The target is the small subunit of exodeoxyribonuclease 7 from Desulfobacteraceae, or possibly one domain of it. The site is a helical surface that mixes small, polar and charged side chains with a methionine and a tyrosine.

Target sequence: MPRKKTFESTLMQLEEIVRELESGTLTLEESIKKFETGMACSKYCLQTLDKTEKKITLLMKDSQGDLVEEPFNHES

The binder is a 121-residue nanobody, starting from this sequence: QVQLVESGGGLVQAGGSLRLSCAASGFTGDIFSMHWYRQAPGKEREWVAAIQADDGSTHYADSVKGRFTISRDNAKNTVYLQMNSLKPEDTAVYYCNVLANLDDEPFDHYWGQGTQVTVSA

Predicted structure:
């Protein structure tokens, strides 16, 4: 839950930063700070997606043997 | 609470060296990068150097390349700025800046109070 909200809010922050950088209204200092913040948001989102992919891969490997997750239980 | 405490500023002759330190505490989320900025009297604050938390890569403003080195002690959340071959033009208040998120909050820049560096001719 907190992880999902943080990903979505970070993606929204990135989208706003891109809009601000494209507006042409920022000073040099503001632009540098916004660009750095955008890089942080982008990296956070990418790392979150990578962790999710690895978790899904692990669950798929386990499901051929012993472990059943809710998607494999067909809405029990 | 977030705290950034700079130290190591002072008066030095042109050609001399100083090492600034910034101790970061209270960051409960992910630190993305740490930075040094400076502001000379009557001028806008300018970016000086950055170090990335993930791979330790460093970046510098053209005005300080080859003279300044940013580094970090990950265990202590401390960032350093080694300043060599100092010039009177380097005279400024130097600010530590950390880009981070705190728990569920958006990424933002956090600032120290600054340390004065004065380079005499």
């Amino acid at each position: 839950m907190p992880r999902k909200k943080t990903f979505e809010s970070t993606l929204m922050q990135l989208e706003e930063i891109v809009r601000e950088l494209e507006s042409g209204t920022l000073t040099l200092e503001e632009s540098i700070k916004k660009f750095e913040t955008g890089m942080a948001c982008s990296k956070y989102c990418l790392q979150t997606l990578d962790k999710t992919e690895k978790k899904i891969t692990l669950l798929m490997k386990d499901s051929q043997g012993d472990l059943v997750e809710e998607p494999f239980n067909h809405e029990s | 609470q977030v705290q950034l405490v700079e130290s190591g500023g002072g008066l030095v002759q042109a050609g001399g060296s100083l090492r600034l330190s910034c101790a970061a505490s209270g960051f409960t989320g992910d630190i993305f990068s740490m930075h040094w900025y400076r502001q000379a009297p009557g001028k806008e604050r300018e970016w000086v150097a950055a170090i990335q938390a993930d791979d330790g890569s460093t970046h510098y403003a053209d005005s300080v390349k080859g003279r300044f080195t940013i580094s970090r002690d990950n265990a202590k959340n401390t960032v350093y700025l080694q300043m060599n071959s100092l010039k009177p033009e380097d005279t400024a208040v130097y600010y530590c800046n950390v880009l981070a998120n705190l728990d569920d909050e958006p990424f933002d820049h956090y600032w120290g109070q600054g340390t004065q560096v004065t380079v005499s001719a």

Numbering is sequential along each chain, with no antibody scheme. All structures and binding changes here are computational predictions, not observations. Each candidate is built on and compared with the best design so far, called the reference. The starting design, our first reference, has no reliably predicted position on the target.

The first candidate, D54N/L99P/D104S, ranks worse. It removes two negative charges, in the binder's CDR2 and CDR3 loops, and puts a backbone-restricting proline into CDR3. Neither design docks convincingly, so contacts cannot explain the drop.

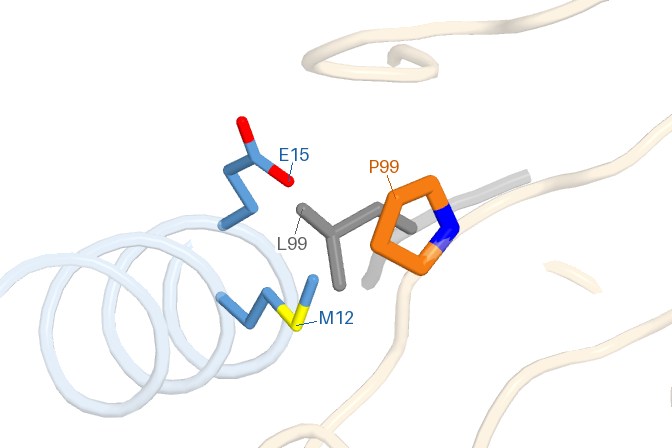
L99P near target Met12 and Glu15, with the old binder laid onto the new pose, the old side chain gray, the new one orange and target residues blue. The close-ups each come from a single predicted structure, whose polar contacts are dashed; a bond that most other predictions lack is treated as absent in the text.

F32Y/N101M/E105G scores far above the start and becomes the reference. A credible complex now appears. Tyr32 in CDR1 rests against the target's Met39, Ala40 and Lys43, while Met101 in CDR3 meets its Thr6 and Tyr44. Gly105 makes no lasting contact, though it may let the loop bend more freely. An aromatic ring and a flexible, greasy chain plausibly suit these partly nonpolar surfaces, but the three changes share the credit.

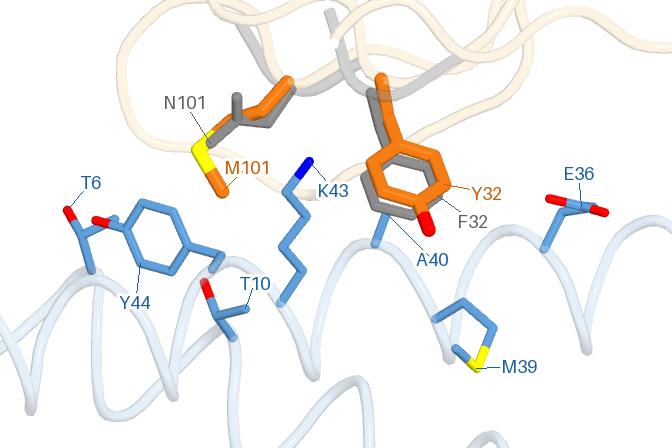
F32Y and N101M, with target Thr6, Met39, Ala40, Lys43 and Tyr44.

Y32V/F107W/H109K is far inferior by the score, and the binding arrangement becomes uncertain. In the reference, CDR3's Phe107 lies against target Thr10, Ala40, Cys41 and Tyr44, and its backbone hydrogen-bonds to Gln13. Nearby, binder His109 hydrogen-bonds to target Thr37 and the backbone of Lys33. Shrinking Tyr32, enlarging Phe107 or putting a positive charge beside Lys33 could each be responsible.

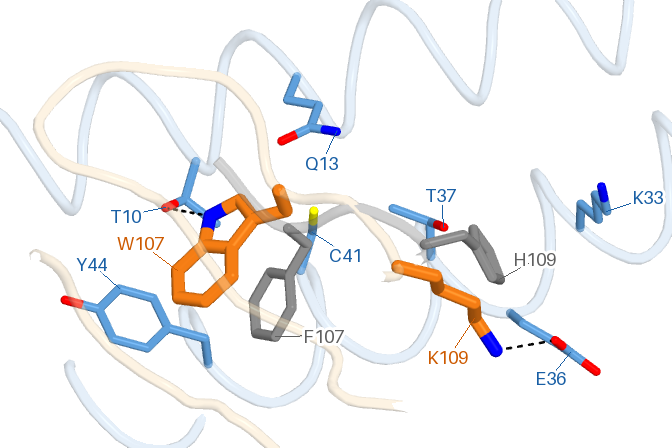
F107W and H109K, with target Thr10, Lys33, Thr37, Cys41 and Tyr44.

On its own, P106V ranks worse than the reference. Proline and valine both only graze the target's Gln13 from this CDR3 position, and the differences appear next door. The backbone of binder Gly105 gains a hydrogen bond to target Thr10, while binder Asp104 loses its salt bridge to Arg3. That may be a poor trade.

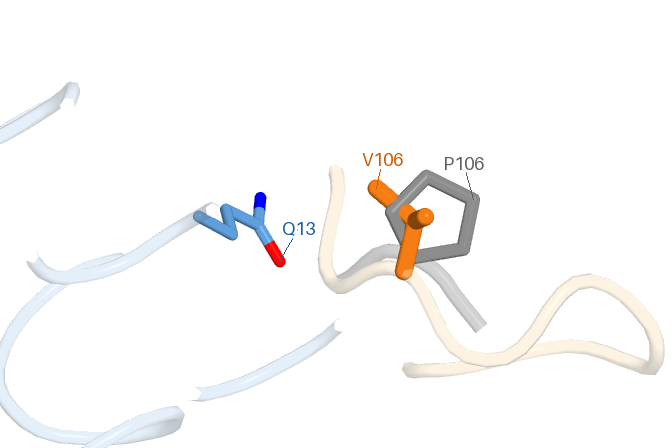
P106V beside target Gln13.

The candidate D54E/L99S scores far below the reference, with no dependable placement. Binder Asp54 had formed a salt bridge with target Lys43, and Leu99 had covered Glu36, Thr37 and Ala40. Glutamate keeps the charge but reaches farther, while serine gives up most of leucine's nonpolar surface. The latter looks costlier, but the two are not separated.

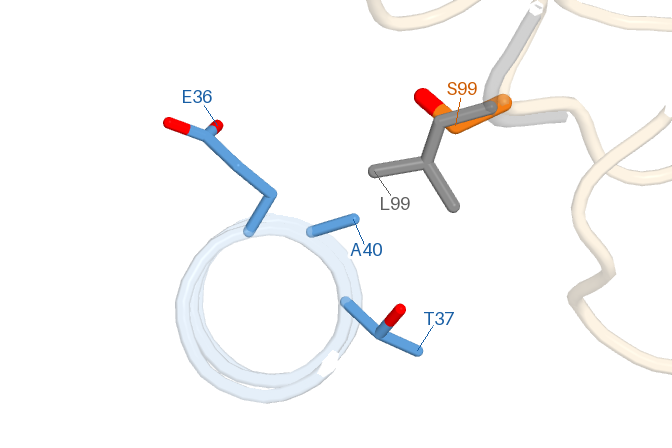
L99S laid onto the earlier design's pose, with target Glu36, Thr37 and Ala40.

S33D/L99I is also expected to hurt badly, and again the complex is unresolved. Ser33 in CDR1 sits just within reach of target Glu36, so aspartate would bring like charges together. Isoleucine is as greasy as Leu99 but branches closer to the backbone, which may fit the helix less well.

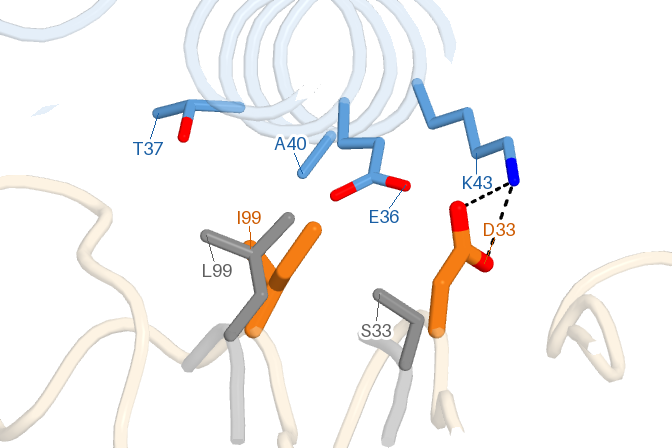
S33D and L99I, with target Glu36, Thr37, Ala40 and Lys43.

H109D ranks about level, and the reference stays. Aspartate exchanges histidine's hydrogen bonds for a salt bridge with target Lys33, and binder Ser33 and His35 gain hydrogen bonds to Glu36. In the binder's framework, Glu44 comes close to the like-charged target Glu29. Binder Arg45 loses its salt bridge to Glu29 but also escapes the positive charge of Lys33. Gains and losses seem to cancel.

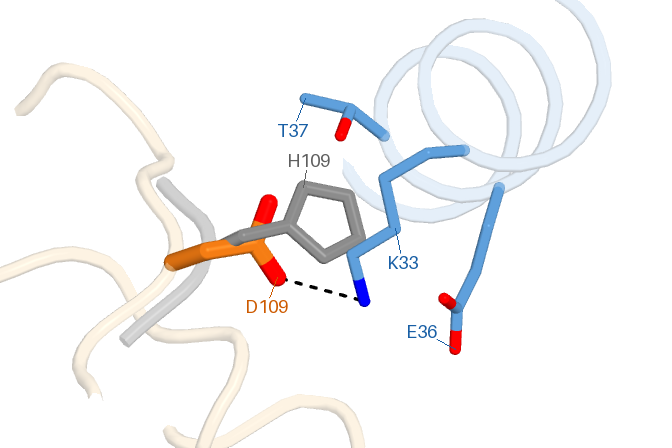
H109D, with target Lys33, Glu36 and Thr37.

With L99Y/D104Q/P106S, the design ranks far worse and no longer settles clearly on the target. A bulky ring replaces binder Leu99 against the helix, and glutamine removes the charge that paired Asp104 with target Arg3. Serine also loosens the loop where proline held it. Crowding, lost attraction and added flexibility are all possible causes.

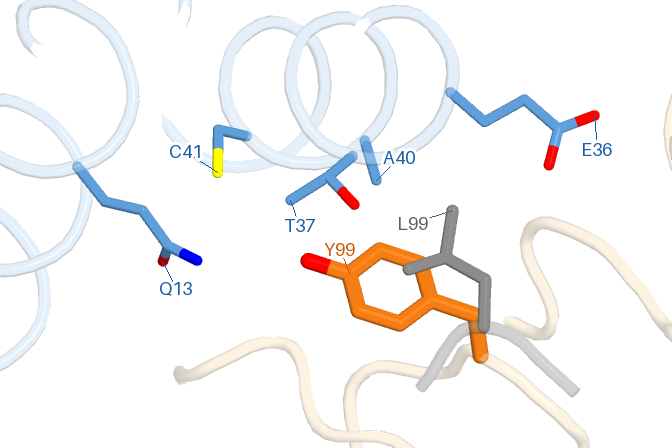
L99Y, with target Glu36, Thr37 and Ala40.

The single change F107E is far inferior by the score, leaving no trustworthy complex. The binder's phenylalanine had bridged target Thr10 and the patch of Ala40, Cys41 and Tyr44. Glutamate offers less surface and a charge that is costly to bury, so this spot probably needs a nonpolar occupant.

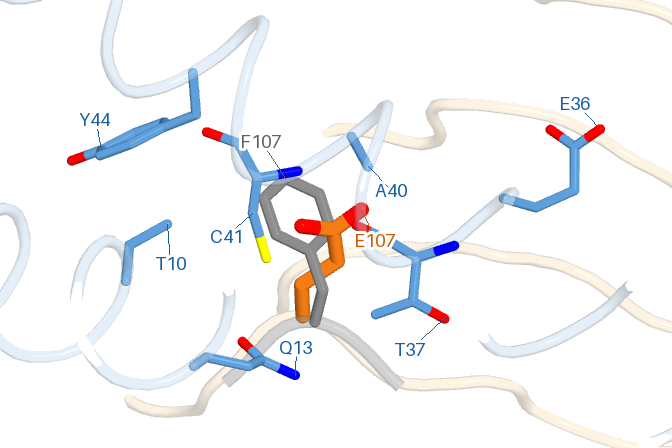
F107E laid onto the earlier design's pose, with target Thr10, Ala40, Cys41 and Tyr44.

H109Y scores above the reference and replaces it. Tyrosine keeps histidine's contact with target Lys33, including the hydrogen bond to its backbone, but bonds to Glu36 in place of Thr37. Binder Ser33 and His35 also hydrogen-bond to Glu36, and Tyr32 leans against it, while Arg45 stops packing against target Glu29. Aspartate brought the same Ser33 and His35 bonds without a benefit, so the advantage may lie in tyrosine's broad ring and its own reach to Glu36.

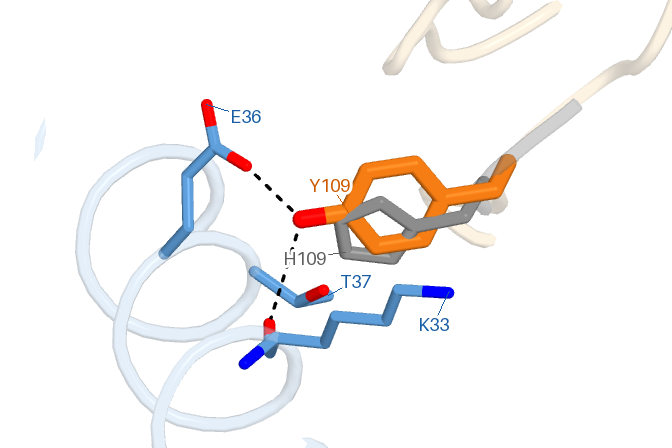
H109Y, with target Lys33, Glu36 and Thr37.

D30V/P106V is superior by the score and becomes the new reference. In CDR1, Val30 touches target Tyr44 as aspartate did, but without a charge against the ring. Val106 still only brushes Gln13, while binder Gly105 gains hydrogen bonds to Thr10, including one between the backbones. Since P106V alone ranked worse earlier, the gain could come from D30V, from the pairing or from having Tyr109 in place.

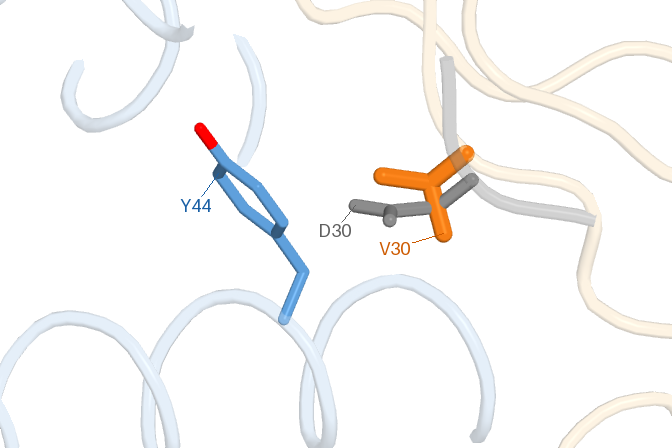
D30V beside target Tyr44.

Y32W/Y109I is expected to hurt severely, and the model cannot place the binder with confidence. Both tyrosines had contacted target Glu36. Tryptophan may be too large for the space Tyr32 fills beside Met39, Ala40 and Lys43, and isoleucine cannot make the side-chain hydrogen bonding of Tyr109.

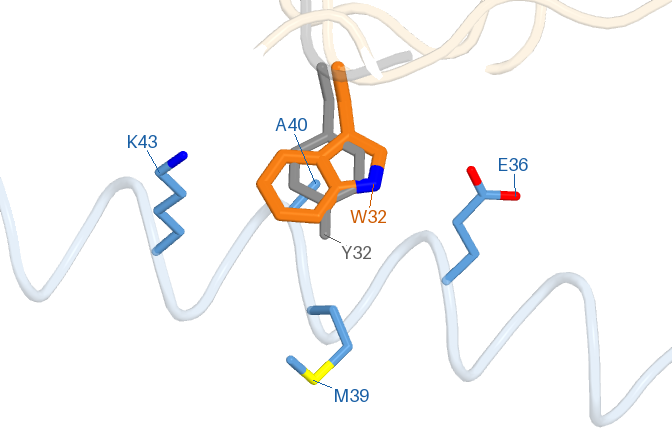
Y32W, with target Glu36, Met39, Ala40 and Lys43.

H35E alone scores far below the reference and leaves the docking in doubt. Histidine at this CDR1 position had hydrogen-bonded to target Glu36. Glutamate probably turns that attraction into repulsion, right where several binder side chains converge.

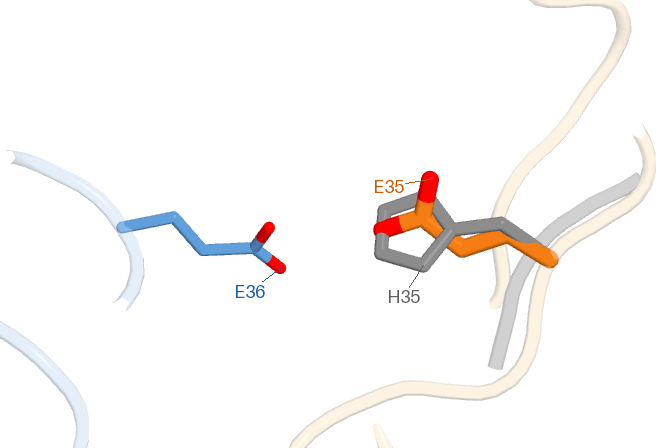
H35E laid onto the earlier design's pose, with target Glu36.

V30G is expected to make little difference and is not carried forward. Glycine gives up the binder's contact with target Tyr44 at this position, apparently at little cost. If D30V contributed earlier, removing aspartate may have mattered more than adding valine.

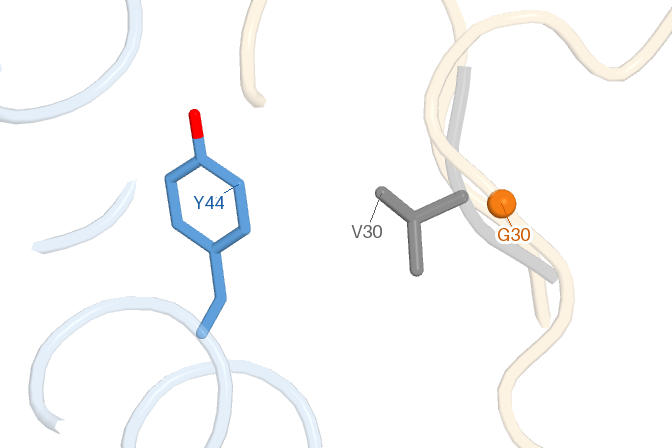
V30G beside target Tyr44.

Y32F/M101N/Y109H, which restores three starting residues, ranks far worse and has no well-defined complex. The binder loses the Tyr32 hydroxyl, the methionine against target Tyr44 and the tyrosine bond to Glu36. Their separate costs are unknown, but Val30, Gly105 and Val106 appear unable to make up for them.

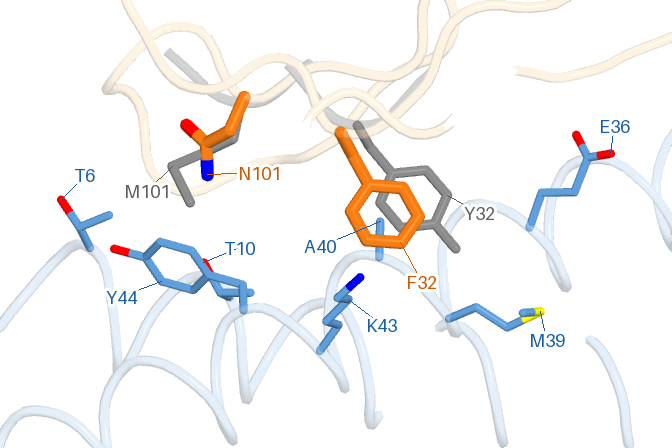
Y32F and M101N, with target Glu36, Met39, Ala40, Lys43 and Tyr44.

The pair G105A/Y109E is far inferior by the score, although it still docks. Ala105 touches target Thr6 and makes a backbone hydrogen bond to Ser9 in place of glycine's bonds to Thr10, and binder Met101 regains contact with Thr6. Glu109 still rests on target Lys33 but loses the bonds to its backbone and to Glu36. Aspartate was tolerated at 109 earlier, so charge alone is an unlikely explanation, and a shifted loop may contribute.

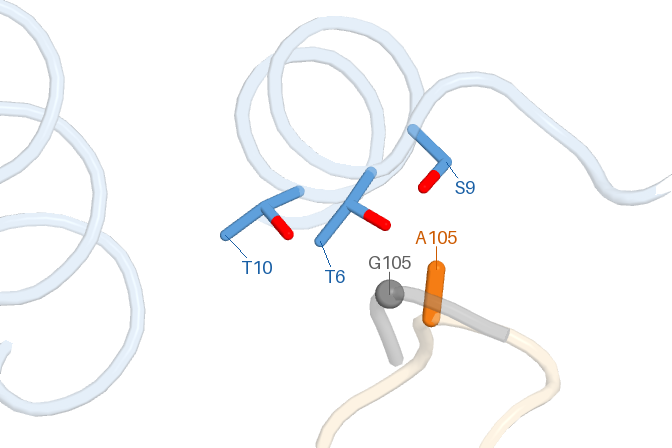
G105A, with target Thr6, Ser9 and Thr10.

S33N/D104E/F107N scores far below the reference, with no clear binding position. Binder Asp104 by now only skims target Thr6 and Ser9, so lengthening it seems the mildest change. Asn33 may disturb serine's hydrogen bond to Glu36, and Asn107 puts a small polar group where phenylalanine covered Ala40, Cys41 and Tyr44, echoing F107E.

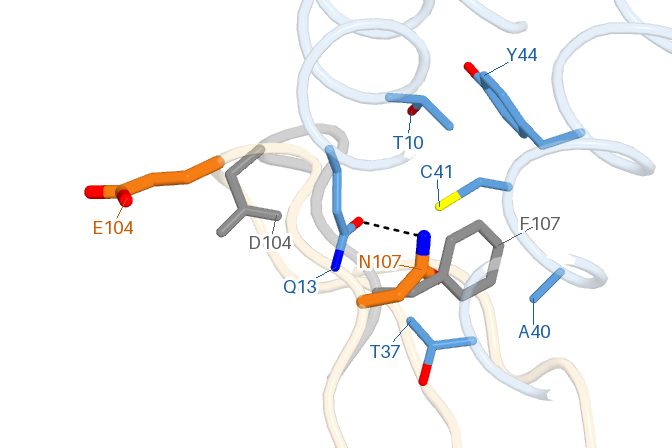
D104E and F107N, with target Thr10, Ala40, Cys41 and Tyr44.

Y32L/F107V ranks far worse, and its placement is likewise unreliable. Both new side chains are nonpolar, but they replace the binder's rings on either side of target Ala40 with smaller, branched groups. Greasiness alone seems insufficient for at least one of these positions.

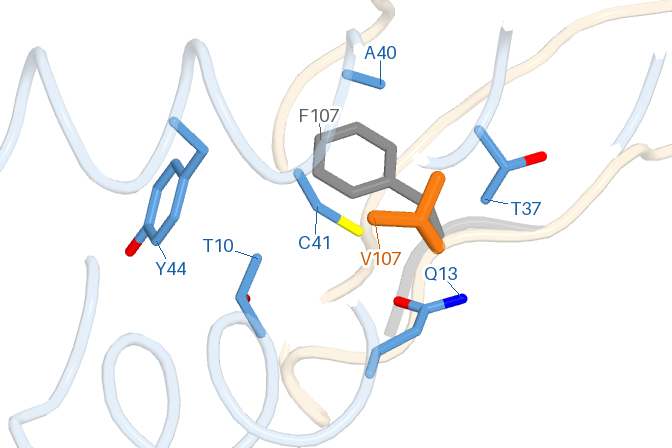
F107V laid onto the earlier design's pose, with target Thr10, Ala40, Cys41 and Tyr44.

The best design overall carries D30V/F32Y/N101M/E105G/P106V/H109Y. It ranks far better than the start, and its predicted interface is moderately confident.

Final sequence: QVQLVESGGGLVQAGGSLRLSCAASGFTGVIYSMHWYRQAPGKEREWVAAIQADDGSTHYADSVKGRFTISRDNAKNTVYLQMNSLKPEDTAVYYCNVLAMLDDGVFDYYWGQGTQVTVSA

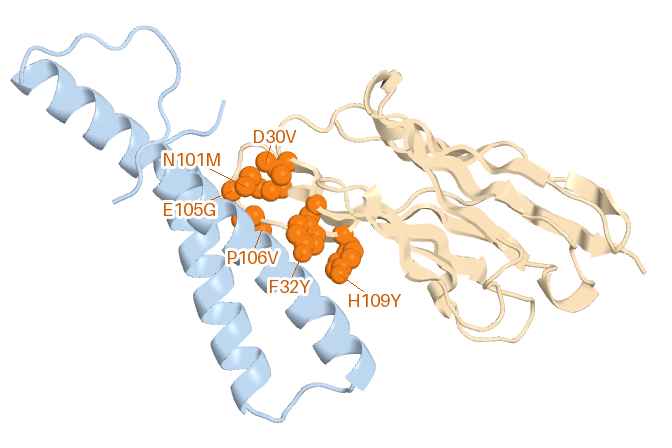
The whole final complex, with the target pale blue, the binder pale orange and side chains that differ from the start as orange spheres.

For this target, the predictions favor a binder that covers the patch around Ala40 with well-fitting rings and nonpolar chains. Binder Phe107 spans target Thr10, Ala40, Cys41 and Tyr44, while Tyr32 covers Glu36, Met39, Ala40 and Lys43. Leu99 lies against Glu36 and Thr37, and Met101 against Tyr44. Every candidate that replaces one of these four ranks worse, though only Phe107 is tested alone.

They also favor hydrogen-bond donors around target Glu36, supplied by binder Ser33, His35 and Tyr109, with that tyrosine also resting on Lys33. At the edges, binder Asp54 pairs with target Lys43, and Gly105 brings the loop backbone against Thr10. Position 30 accepts valine or glycine, and the value of Val106 seems to depend on its context.

The clearest things to avoid are negative charges at binder position 35, facing Glu36, and at 107, on the nonpolar patch. On weaker evidence from combined changes, the predictions also discourage an acid at 33, a side chain at 105, and larger or smaller substitutes for Tyr32, Leu99 and Phe107.